Binder design against a bacterial sulfurtransferase

The target was a bacterial sulfurtransferase, or possibly one domain of it. Its binding site was largely helical and combined hydrophobic side chains with positively charged arginines.

Target sequence: MSDAPIDQNTGLPEDYGFREEDEITPRETKRRLDASDGLVVIDCREDDELQTSKLDQAVHIPLGRLVNEVDDVADDLPSGKDTPTVILCRTGRRSLMAALALRRMGFTDIKSVAGGIDLWARDIDTTLKRY

Starting binder, an antibody Fv: VH: EVQLLESGGGLVQPGGSLRLSCAASGFIDYDDVMTWVRQAPGKGLEWVSSISDDGSKTYYADSVKGRFTISRDNSKNTLYLQMNSLRAEDTAVYYCAKHDDDDYFFVFFELWGRGTLVTVSS VL: DIQMTQSPSSLSASVGDRVTITCRASQSSSGIQNWYQQKPGKAPKLLIYADDIRQSGVPSRFSGSGSGTDFTLTISSLQPEDFATYYCQQDFLDRTTFGQGTKLEIK

Modelled complex:
């Protein structure tokens, strides 16, 4: 977990290696949620992690189900595997690997939220508890 | 700098037992997935067993199920492999390896020990 | 179970060459693909994880890619220290499988 200061222009820690093809920033995620443009946010953390903090707008699908039951998960999405989807975890590592896995399984518009809910708590909603 | 050091290897007869240990040196927070990987002389890498950060979940390759038991003692930063009913095909260098994430769904081995040799021979 | 088959099993190349090693999974999965380098008498060393993410400290001449069941490791300009055996690995939940290895030798 990075303690580096957040770059005011990007909303990312100064030492964060952002992957433009695979990640979306918390700020851009927030913008799209506020615009109601059909973006689905999946929280792939375990049940007990959500007790500490969560995004109310996110759909909770634990990582094991997300990657083991890809077709079932896609069937529950508005446009299946074409649904604009971003995955959120604690710090962005689990969700990055999940996004890459789902893309391999046919998701056409999927990215990971850079820095996870931890960065979200730092830069978007400071009322969320960090852990 | 964190380092992993395996011990407990040696020569053992078929049917015998050995207990391998893997100790972390230096300062660490021992909350990672730990794994044993072996390599028979002149052969490739073979996964043996993995254990979750709190020890509650264990996984084994089919070739060792029922004979090997992985465990860990987080108070000592030590990983163990109890090997029973040893066979000639268990002869290998045994490496411990760790992944520094408490989620074992996506495991890749960022840190490896130097290995300890187990020889099973009459 | 998913089996990983590397190609080629051995390869001779010269310093400065572009080298590509492939790894094929026996079936598609949502698992991740990782690559390791191993020199004689040494433990393996992680190079690439999750298809194409370089481990810290790995030179930029190493890159990975993958699609479906086919995954590649590319060395864009081979250096003397790159002569080693390379392994792919797929990890998926409770299973980990290594490829059989590719030995890269100096020509």
């Amino acid at each position: 977990m990075s303690d580096a200061p957040i770059d005011q222009n990007t909303g990312l820690p100064e030492d964060y290696g952002f992957r433009e093809e695979d990640e979306i920033t918390p700020r851009e995620t927030k913008r799209r949620l506020d615009a109601s443009d059909g973006l689905v946010v999946i929280d792939c953390r375990e049940d007990d992690e959500l007790q500490t903090s969560k995004l109310d707008q996110a759909v909770h699908i634990p990582l094991g189900r997300l990657v083991n039951e890809v077709d079932d998960v896609a069937d529950d999405l508005p446009s299946g595997k074409d649904t604009p989807t971003v995955i959120l975890c604690r710090t962005g590592r689990r969700s990055l690997m999940a996004a890459l896995a789902l893309r391999r399984m046919g998701f056409t518009d999927i990215k990971s939220v850079a820095g996870g809910i931890d960065l979200w708590a730092r830069d978007i909603d400071t009322t969320l508890k960090r852990y | 700098e964190v380092q992993l050091l395996e011990s407990g290897g040696g020569l053992v007869q078929p049917g015998g037992s050995l207990r391998l240990s893997c100790a972390a040196s230096g300062f660490i927070d021992y909350d990672d997935v730990m794994t044993w990987v072996r390599q028979a002389p002149g052969k490739g890498l073979e996964w043996v067993s993995s254990i979750s950060d709190d020890g509650s979940k264990t996984y084994y390759a089919d070739s060792v199920k029922g004979r090997f038991t992985i465990s860990r003692d987080n108070s000592k930063n030590t990983l163990y492999l109890q090997m029973n009913s040893l066979r000639a095909e268990d002869t290998a260098v045994y490496y411990c390896a760790k992944h520094d994430d408490d989620d074992y769904f996506f495991v890749f081995f960022e840190l490896w020990g130097r290995g300890t040799l187990v020889t099973v021979s009459s | 179970d998913i089996q990983m088959t590397q190609s080629p099993s051995s390869l001779s190349a010269s310093v400065g060459d572009r080298v590509t090693i492939t790894c094929r999974a026996s079936q598609s999965s949502s698992g991740i693909q990782n690559w390791y380098q191993q020199k004689p008498g040494k433990a393996p060393k992680l190079l690439i994880y999750a298809d194409d993410i370089r481990q810290s400290g790995v030179p930029s001449r190493f890159s990975g890619s993958g699609s479906g069941t086919d995954f590649t490791l590319t060395i864009s300009s081979l250096q003397p220290e790159d002569f080693a055996t390379y392994y792919c690995q797929q990890d998926f939940l409770d299973r980990t499988t290594f490829g059989q290895g590719t030995k890269l030798e100096i020509k």

All structures and binding outcomes here came from computation, and none was measured. Binder residues carry HC (heavy chain) or LC (light chain), while unprefixed residues belong to the target. Numbering is sequential along each chain.

In the starting model, CDR-H3 laid HC F105, HC F106 and HC F108 across a patch containing L63, V67, M97 and A101. Salt bridges joined HC E110 to R93, LC D51 to R104 and LC D52 to R19. Each mutant was compared with its parent, the best design up to that point.

1. LC L93K yielded a binder predicted to grip the target more firmly than the parent. In CDR-L3, the leucine had rested against N68, whereas the lysine only grazed it. Lysine may suit these polar surroundings better, but the contacts did not explain the gain. This mutant became the parent.

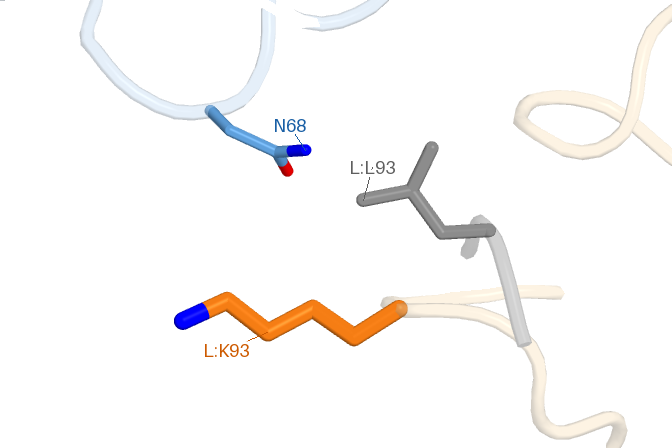
LC L93K is shown near target N68, with the old side chain gray, the new one orange and target residues blue. Only one of the repeated predictions is pictured each time, with dashes for its possible hydrogen bonds; the description keeps to bonds found in a majority of the models.

2. With LC S29R/S30A, the binder was predicted to bind about as before. LC position 29, in CDR-L1, only brushed R104 and M105 as either serine or arginine. Alanine at LC position 30 gave up the serine's hydrogen bond to the V67 backbone but lay against V67 and M105, while HC F108 lost its contact with M97. The hydrogen bond appeared dispensable, or its loss was offset. The parent was kept.

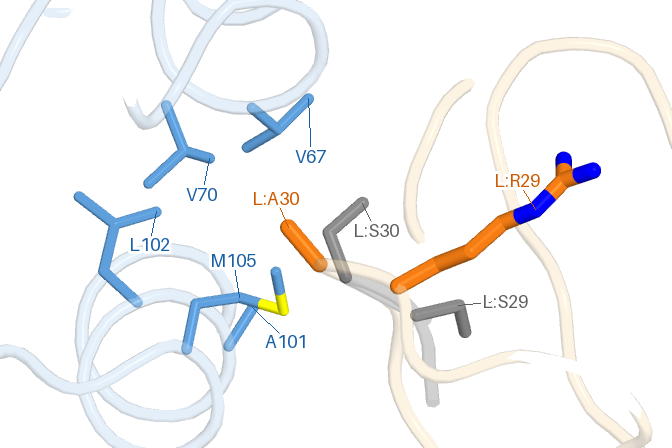
LC S29R/S30A is shown with target V67, V70, A101, L102 and M105.

3. In the HC D103E/F108W mutant, predicted recognition of the target was far poorer than in the parent. Within CDR-H3, HC D103 had leaned on R94, and HC F108 on R93 and M97. The mutant could not be placed reliably, so its contacts were unknown. Both edits enlarged a side chain while preserving its character, which suggested crowding, though neither could be blamed alone. Both were dropped.

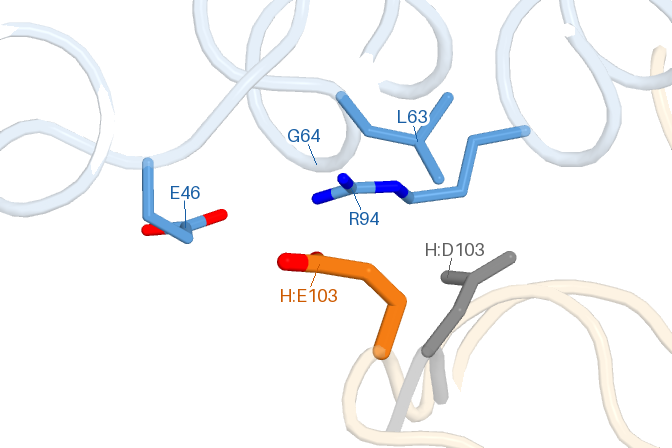
HC D103E is shown with target E46, L63, G64 and R94.

4. Swapping in HC E110D and LC G31F left a weaker predicted binder. HC E110, in CDR-H3, had formed a salt bridge with R93, and the backbone of LC G31, in CDR-L1, had hydrogen-bonded to R104. No dependable binding geometry emerged for the mutant. The shorter aspartate may have struggled to reach R93, or the bulky ring may have disturbed a loop shaped around glycine. Neither edit was kept.

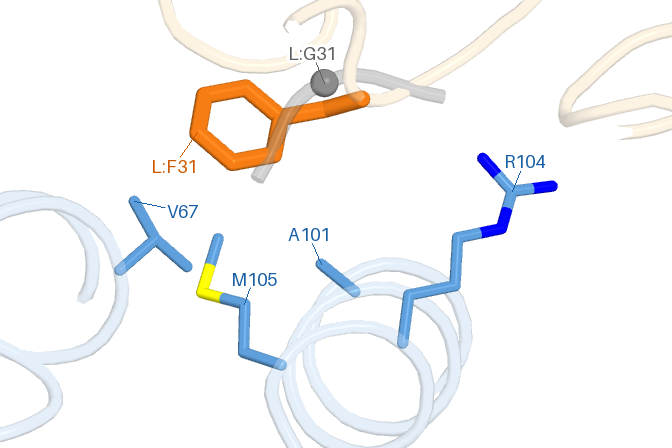
LC G31F is shown with target V67, A101, R104 and M105.

5. When LC S30G was made, modelled recognition continued essentially unaltered. The serine had touched V67 and hydrogen-bonded to its backbone, while the glycine only skimmed A101, R104 and M105. Together with mutant 2, this suggested that the serine side chain contributed little. The parent stayed.

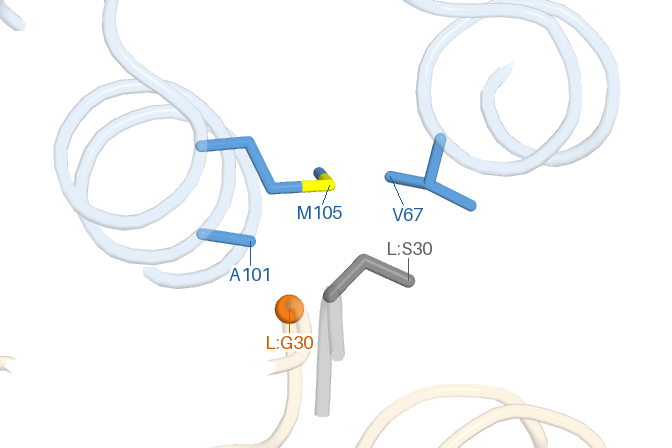
LC S30G is shown with target V67, A101 and M105.

6. HC D101R with LC S28G/I32P was a large regression in predicted binding. In the parent, HC D101 of CDR-H3 had a salt bridge to R93, while in CDR-L1, LC S28 grazed M105 and LC I32 sat against M97. The mutant's placement was uncertain. Arginine would be expected to repel R93, and proline could distort CDR-L1, but the effects were not separated. All three edits were discarded.

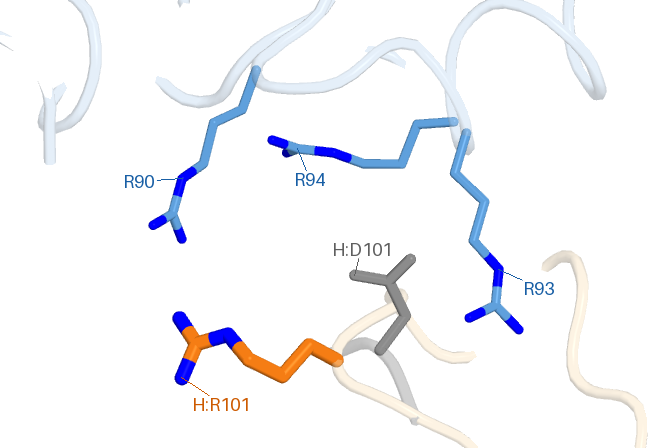
HC D101R is overlaid on the parent's pose, with target R90, R93 and R94.

7. HC F106S yielded a binder predicted to grip far less firmly than the parent. This CDR-H3 phenylalanine had nestled among L63, V67, M97, A98 and A101, and with serine there was no trustworthy model of the complex. As the sole edit, it accounted for the loss, probably because a small polar side chain could not cover the hydrophobic patch. The phenylalanine was retained.

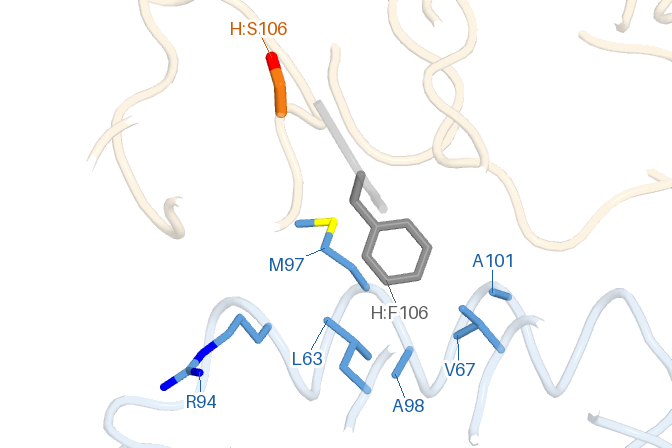
HC F106S is overlaid on the parent's pose, with target L63, V67, R94, M97, A98 and A101.

8. Carrying HC F105D and LC I32L, the binder was expected to bind about as readily as before. The CDR-H3 aspartate kept the phenylalanine's contact with L63 but not with G64. The CDR-L1 leucine still met M97 and also reached L100 and A101. Elsewhere, LC I53 gained L100, LC S30 traded packing against V67 for M105, and HC D103 left R94. Added hydrophobic contact may have offset the lost ring, or both edits may have mattered little. The parent was kept.

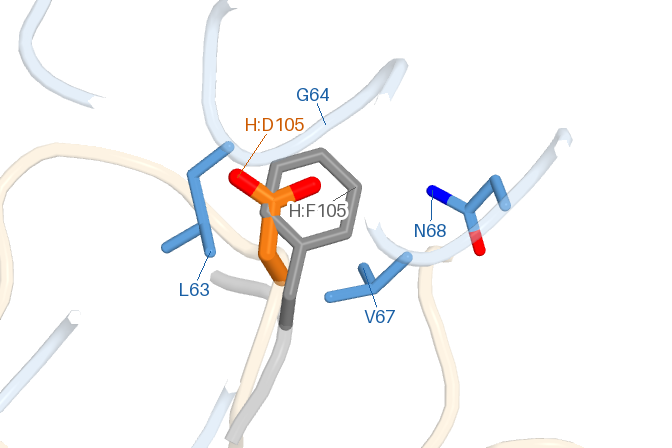
HC F105D is shown with target L63, G64, V67 and N68.

9. In the mutant combining HC D100Q and LC Y49S, computed recognition was poorer than in the parent. HC D100 of CDR-H3 had only brushed R93, whereas the framework residue LC Y49 had pressed against M97. The new contacts could not be established. Removing an aromatic ring from the methionine was a plausible cause, although the edits were not tested separately. Both were dropped.

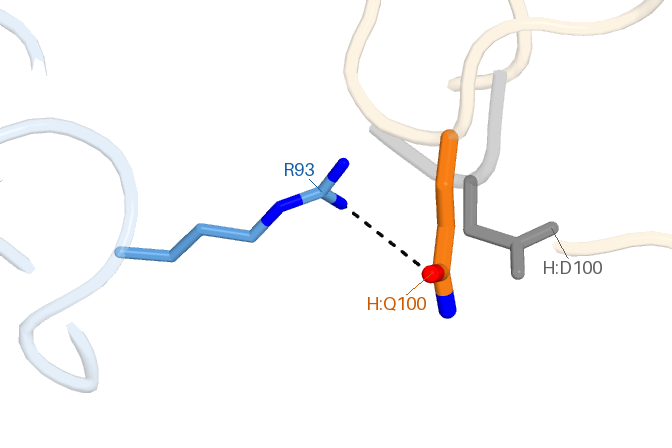
HC D100Q is shown with target R93.

10. Swapping in HC D101E left a predicted binder about as good as the parent. The aspartate's salt bridge with R93 gave way to simple packing by the glutamate, and LC S30 shifted its packing from V67 to M105. Keeping a negative charge near R93 may have mattered more than the exact geometry, a reading compatible with mutant 6. The edit was not carried forward.

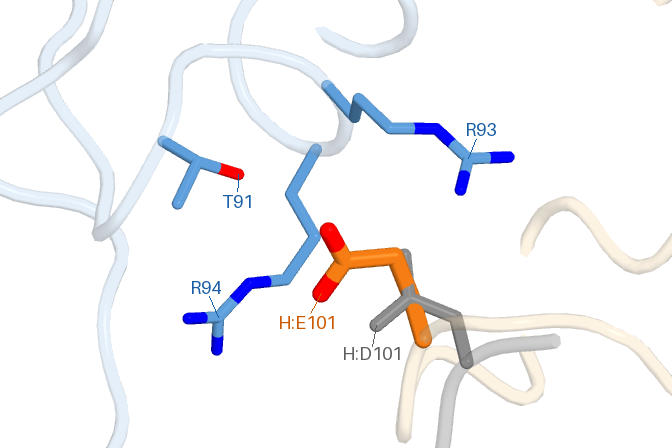
HC D101E is shown with target T91, R93 and R94.

11. When LC Y49K was made, predicted recognition deteriorated sharply. The framework tyrosine had lain against M97, and the lysine mutant had no reliable docked position. Like the serine in mutant 9, lysine removed a ring well suited to packing against methionine. It also brought positive charge toward an arginine-rich site, which may have deepened the loss. The tyrosine stayed.

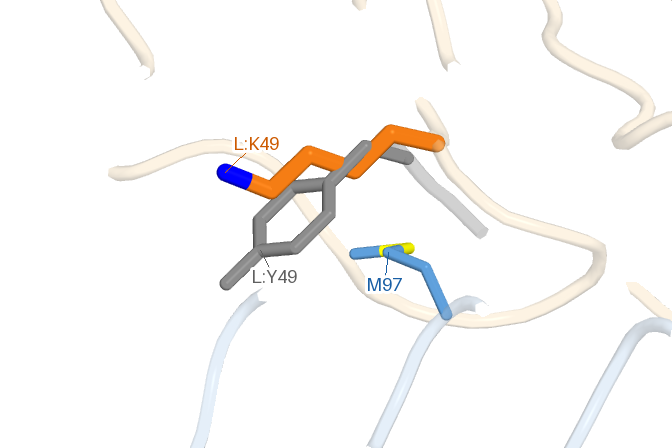
LC Y49K is shown with target M97.

12. LC S29R/D51L was a regression from the parent in modelled binding. LC S29 had lightly touched R104 and M105, while LC D51 of CDR-L2 had formed a salt bridge with R104. The mutant's interface was too uncertain to read. Because LC S29R had been tolerated in mutant 2, the likelier cause was leucine's inability to pair with the arginine. Neither edit was kept.

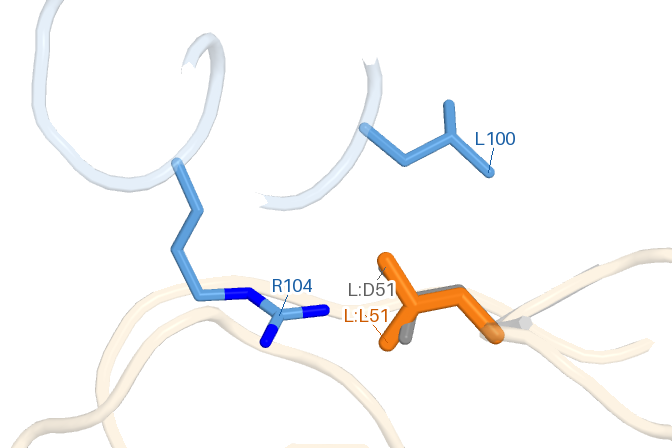
LC D51L is overlaid on the parent's pose, with target L100 and R104.

13. LC I53S yielded a binder predicted to grip more firmly than the parent. In CDR-L2, the isoleucine had rested against R19 and L96. The serine instead hydrogen-bonded to R19, and so did the backbone of LC A50. Meanwhile, LC S30 gave up its hydrogen bond and packing with V67 for contact with A101 and M105, and LC F71 left R104. A small polar residue apparently suited R19 better. This mutant became the parent.

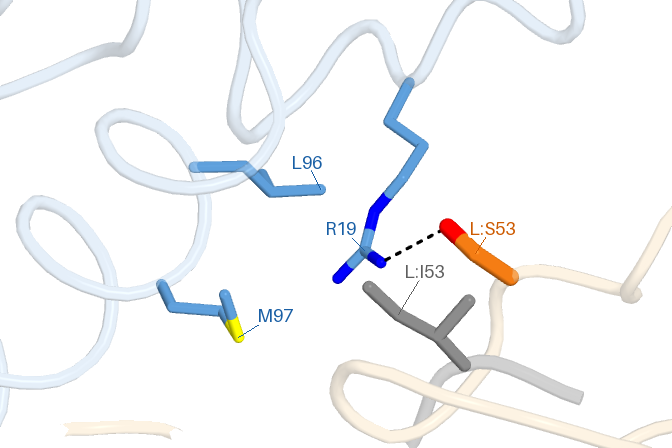
LC I53S is shown with target R19, L96 and M97.

14. With HC D100Y/V107G and LC D52S, the binder was predicted to bind less readily. In CDR-H3, the tyrosine lost the aspartate's faint contact with R93, and HC position 107 had no lasting target contact before or after. In CDR-L2, serine hydrogen-bonded to R19, which the aspartate had only grazed in this parent. LC Y49 gained packing against R93 and LC Q55 a hydrogen bond to it, but HC D103 lost R94 and HC F105 lost G64. Glycine may have loosened CDR-H3, though this was not isolated. The parent was kept.

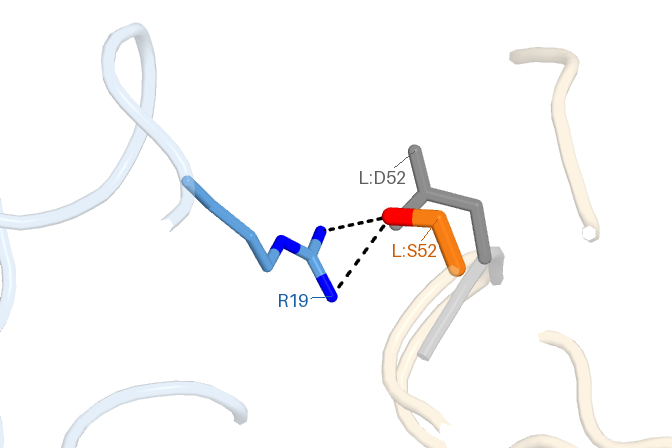
LC D52S is shown with target R19.

15. In the mutant combining HC D100Y and LC I32V/N34F, predicted recognition was improved over the parent. The tyrosine again made no lasting target contact. In CDR-L1, valine kept the isoleucine's contact with M97 but not L100, and phenylalanine reached M97 where asparagine had made no stable contact. LC Y49 gained R93, while HC F106 lost V67 and LC S30 lost A101. Another ring against M97 was a plausible benefit, but the credit belonged to the set. All three edits were carried forward.

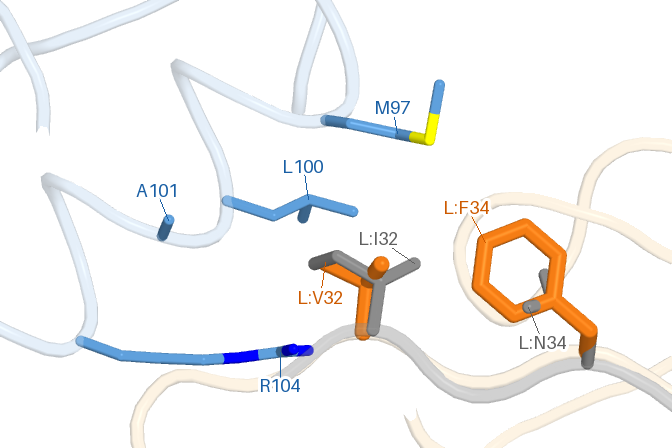
LC I32V/N34F is shown with target M97, L100, A101 and R104.

16. Swapping in HC D102E and LC D52S left a stronger predicted binder. In CDR-H3, the glutamate remained near the like-charged E49 and lost the aspartate's backbone hydrogen bond to R94, so its contacts offered no clear benefit. The CDR-L2 serine again turned a glancing contact with R19 into a hydrogen bond. That may have helped, but LC D52S had also appeared in the poorer mutant 14 and was never tested alone. Both edits were kept.

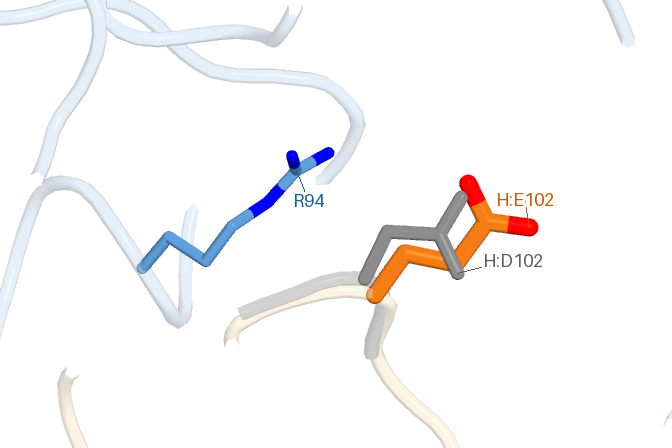
HC D102E is shown with target R94.

Mutant 16 was the best design overall, with a confidently modelled interface and far better predicted binding than the start. It carried HC D100Y/D102E and LC I32V/N34F/D52S/I53S/L93K.

Final sequence: VH: EVQLLESGGGLVQPGGSLRLSCAASGFIDYDDVMTWVRQAPGKGLEWVSSISDDGSKTYYADSVKGRFTISRDNSKNTLYLQMNSLRAEDTAVYYCAKHYDEDYFFVFFELWGRGTLVTVSS VL: DIQMTQSPSSLSASVGDRVTITCRASQSSSGVQFWYQQKPGKAPKLLIYADSSRQSGVPSRFSGSGSGTDFTLTISSLQPEDFATYYCQQDFKDRTTFGQGTKLEIK

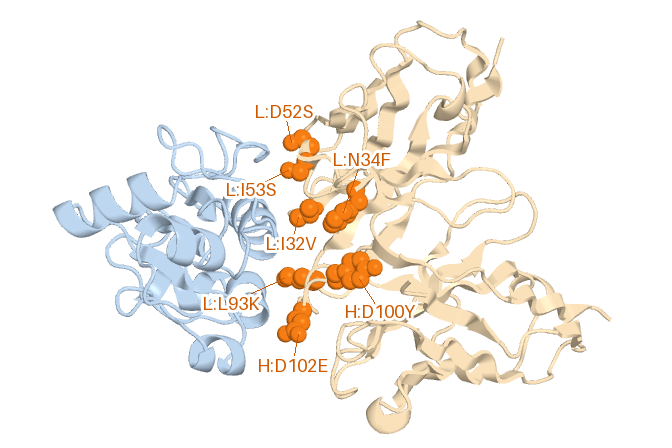
The whole final complex is shown with the target pale blue, the binder pale orange and side chains that differ from the start as orange spheres.

The predictions favored aromatic cover for the target's hydrophobic patch. HC F106 lay against L63, M97, A98 and A101, with HC F108, LC V32 and LC F34 also gathered around M97. Single edits gave the clearest support for keeping the rings of HC F106 and LC Y49, the latter ending up against R93.

They also favored acidic or hydrogen-bonding partners for the target's arginines: HC D101 and HC E110 for R93, LC D51 and the LC G31 backbone for R104, and serines at LC positions 52 and 53 for R19. Lysine was preferred to leucine at LC position 93, while LC position 30 tolerated several small residues.

The edits to avoid, by these predictions, were a small polar residue at HC position 106 and lysine at LC position 49. Combined edits argued less certainly against removing or reversing the charges paired with R93 and R104, shortening HC E110, enlarging HC D103, HC F108 or LC G31, and placing proline at LC position 32 or glycine at HC position 107.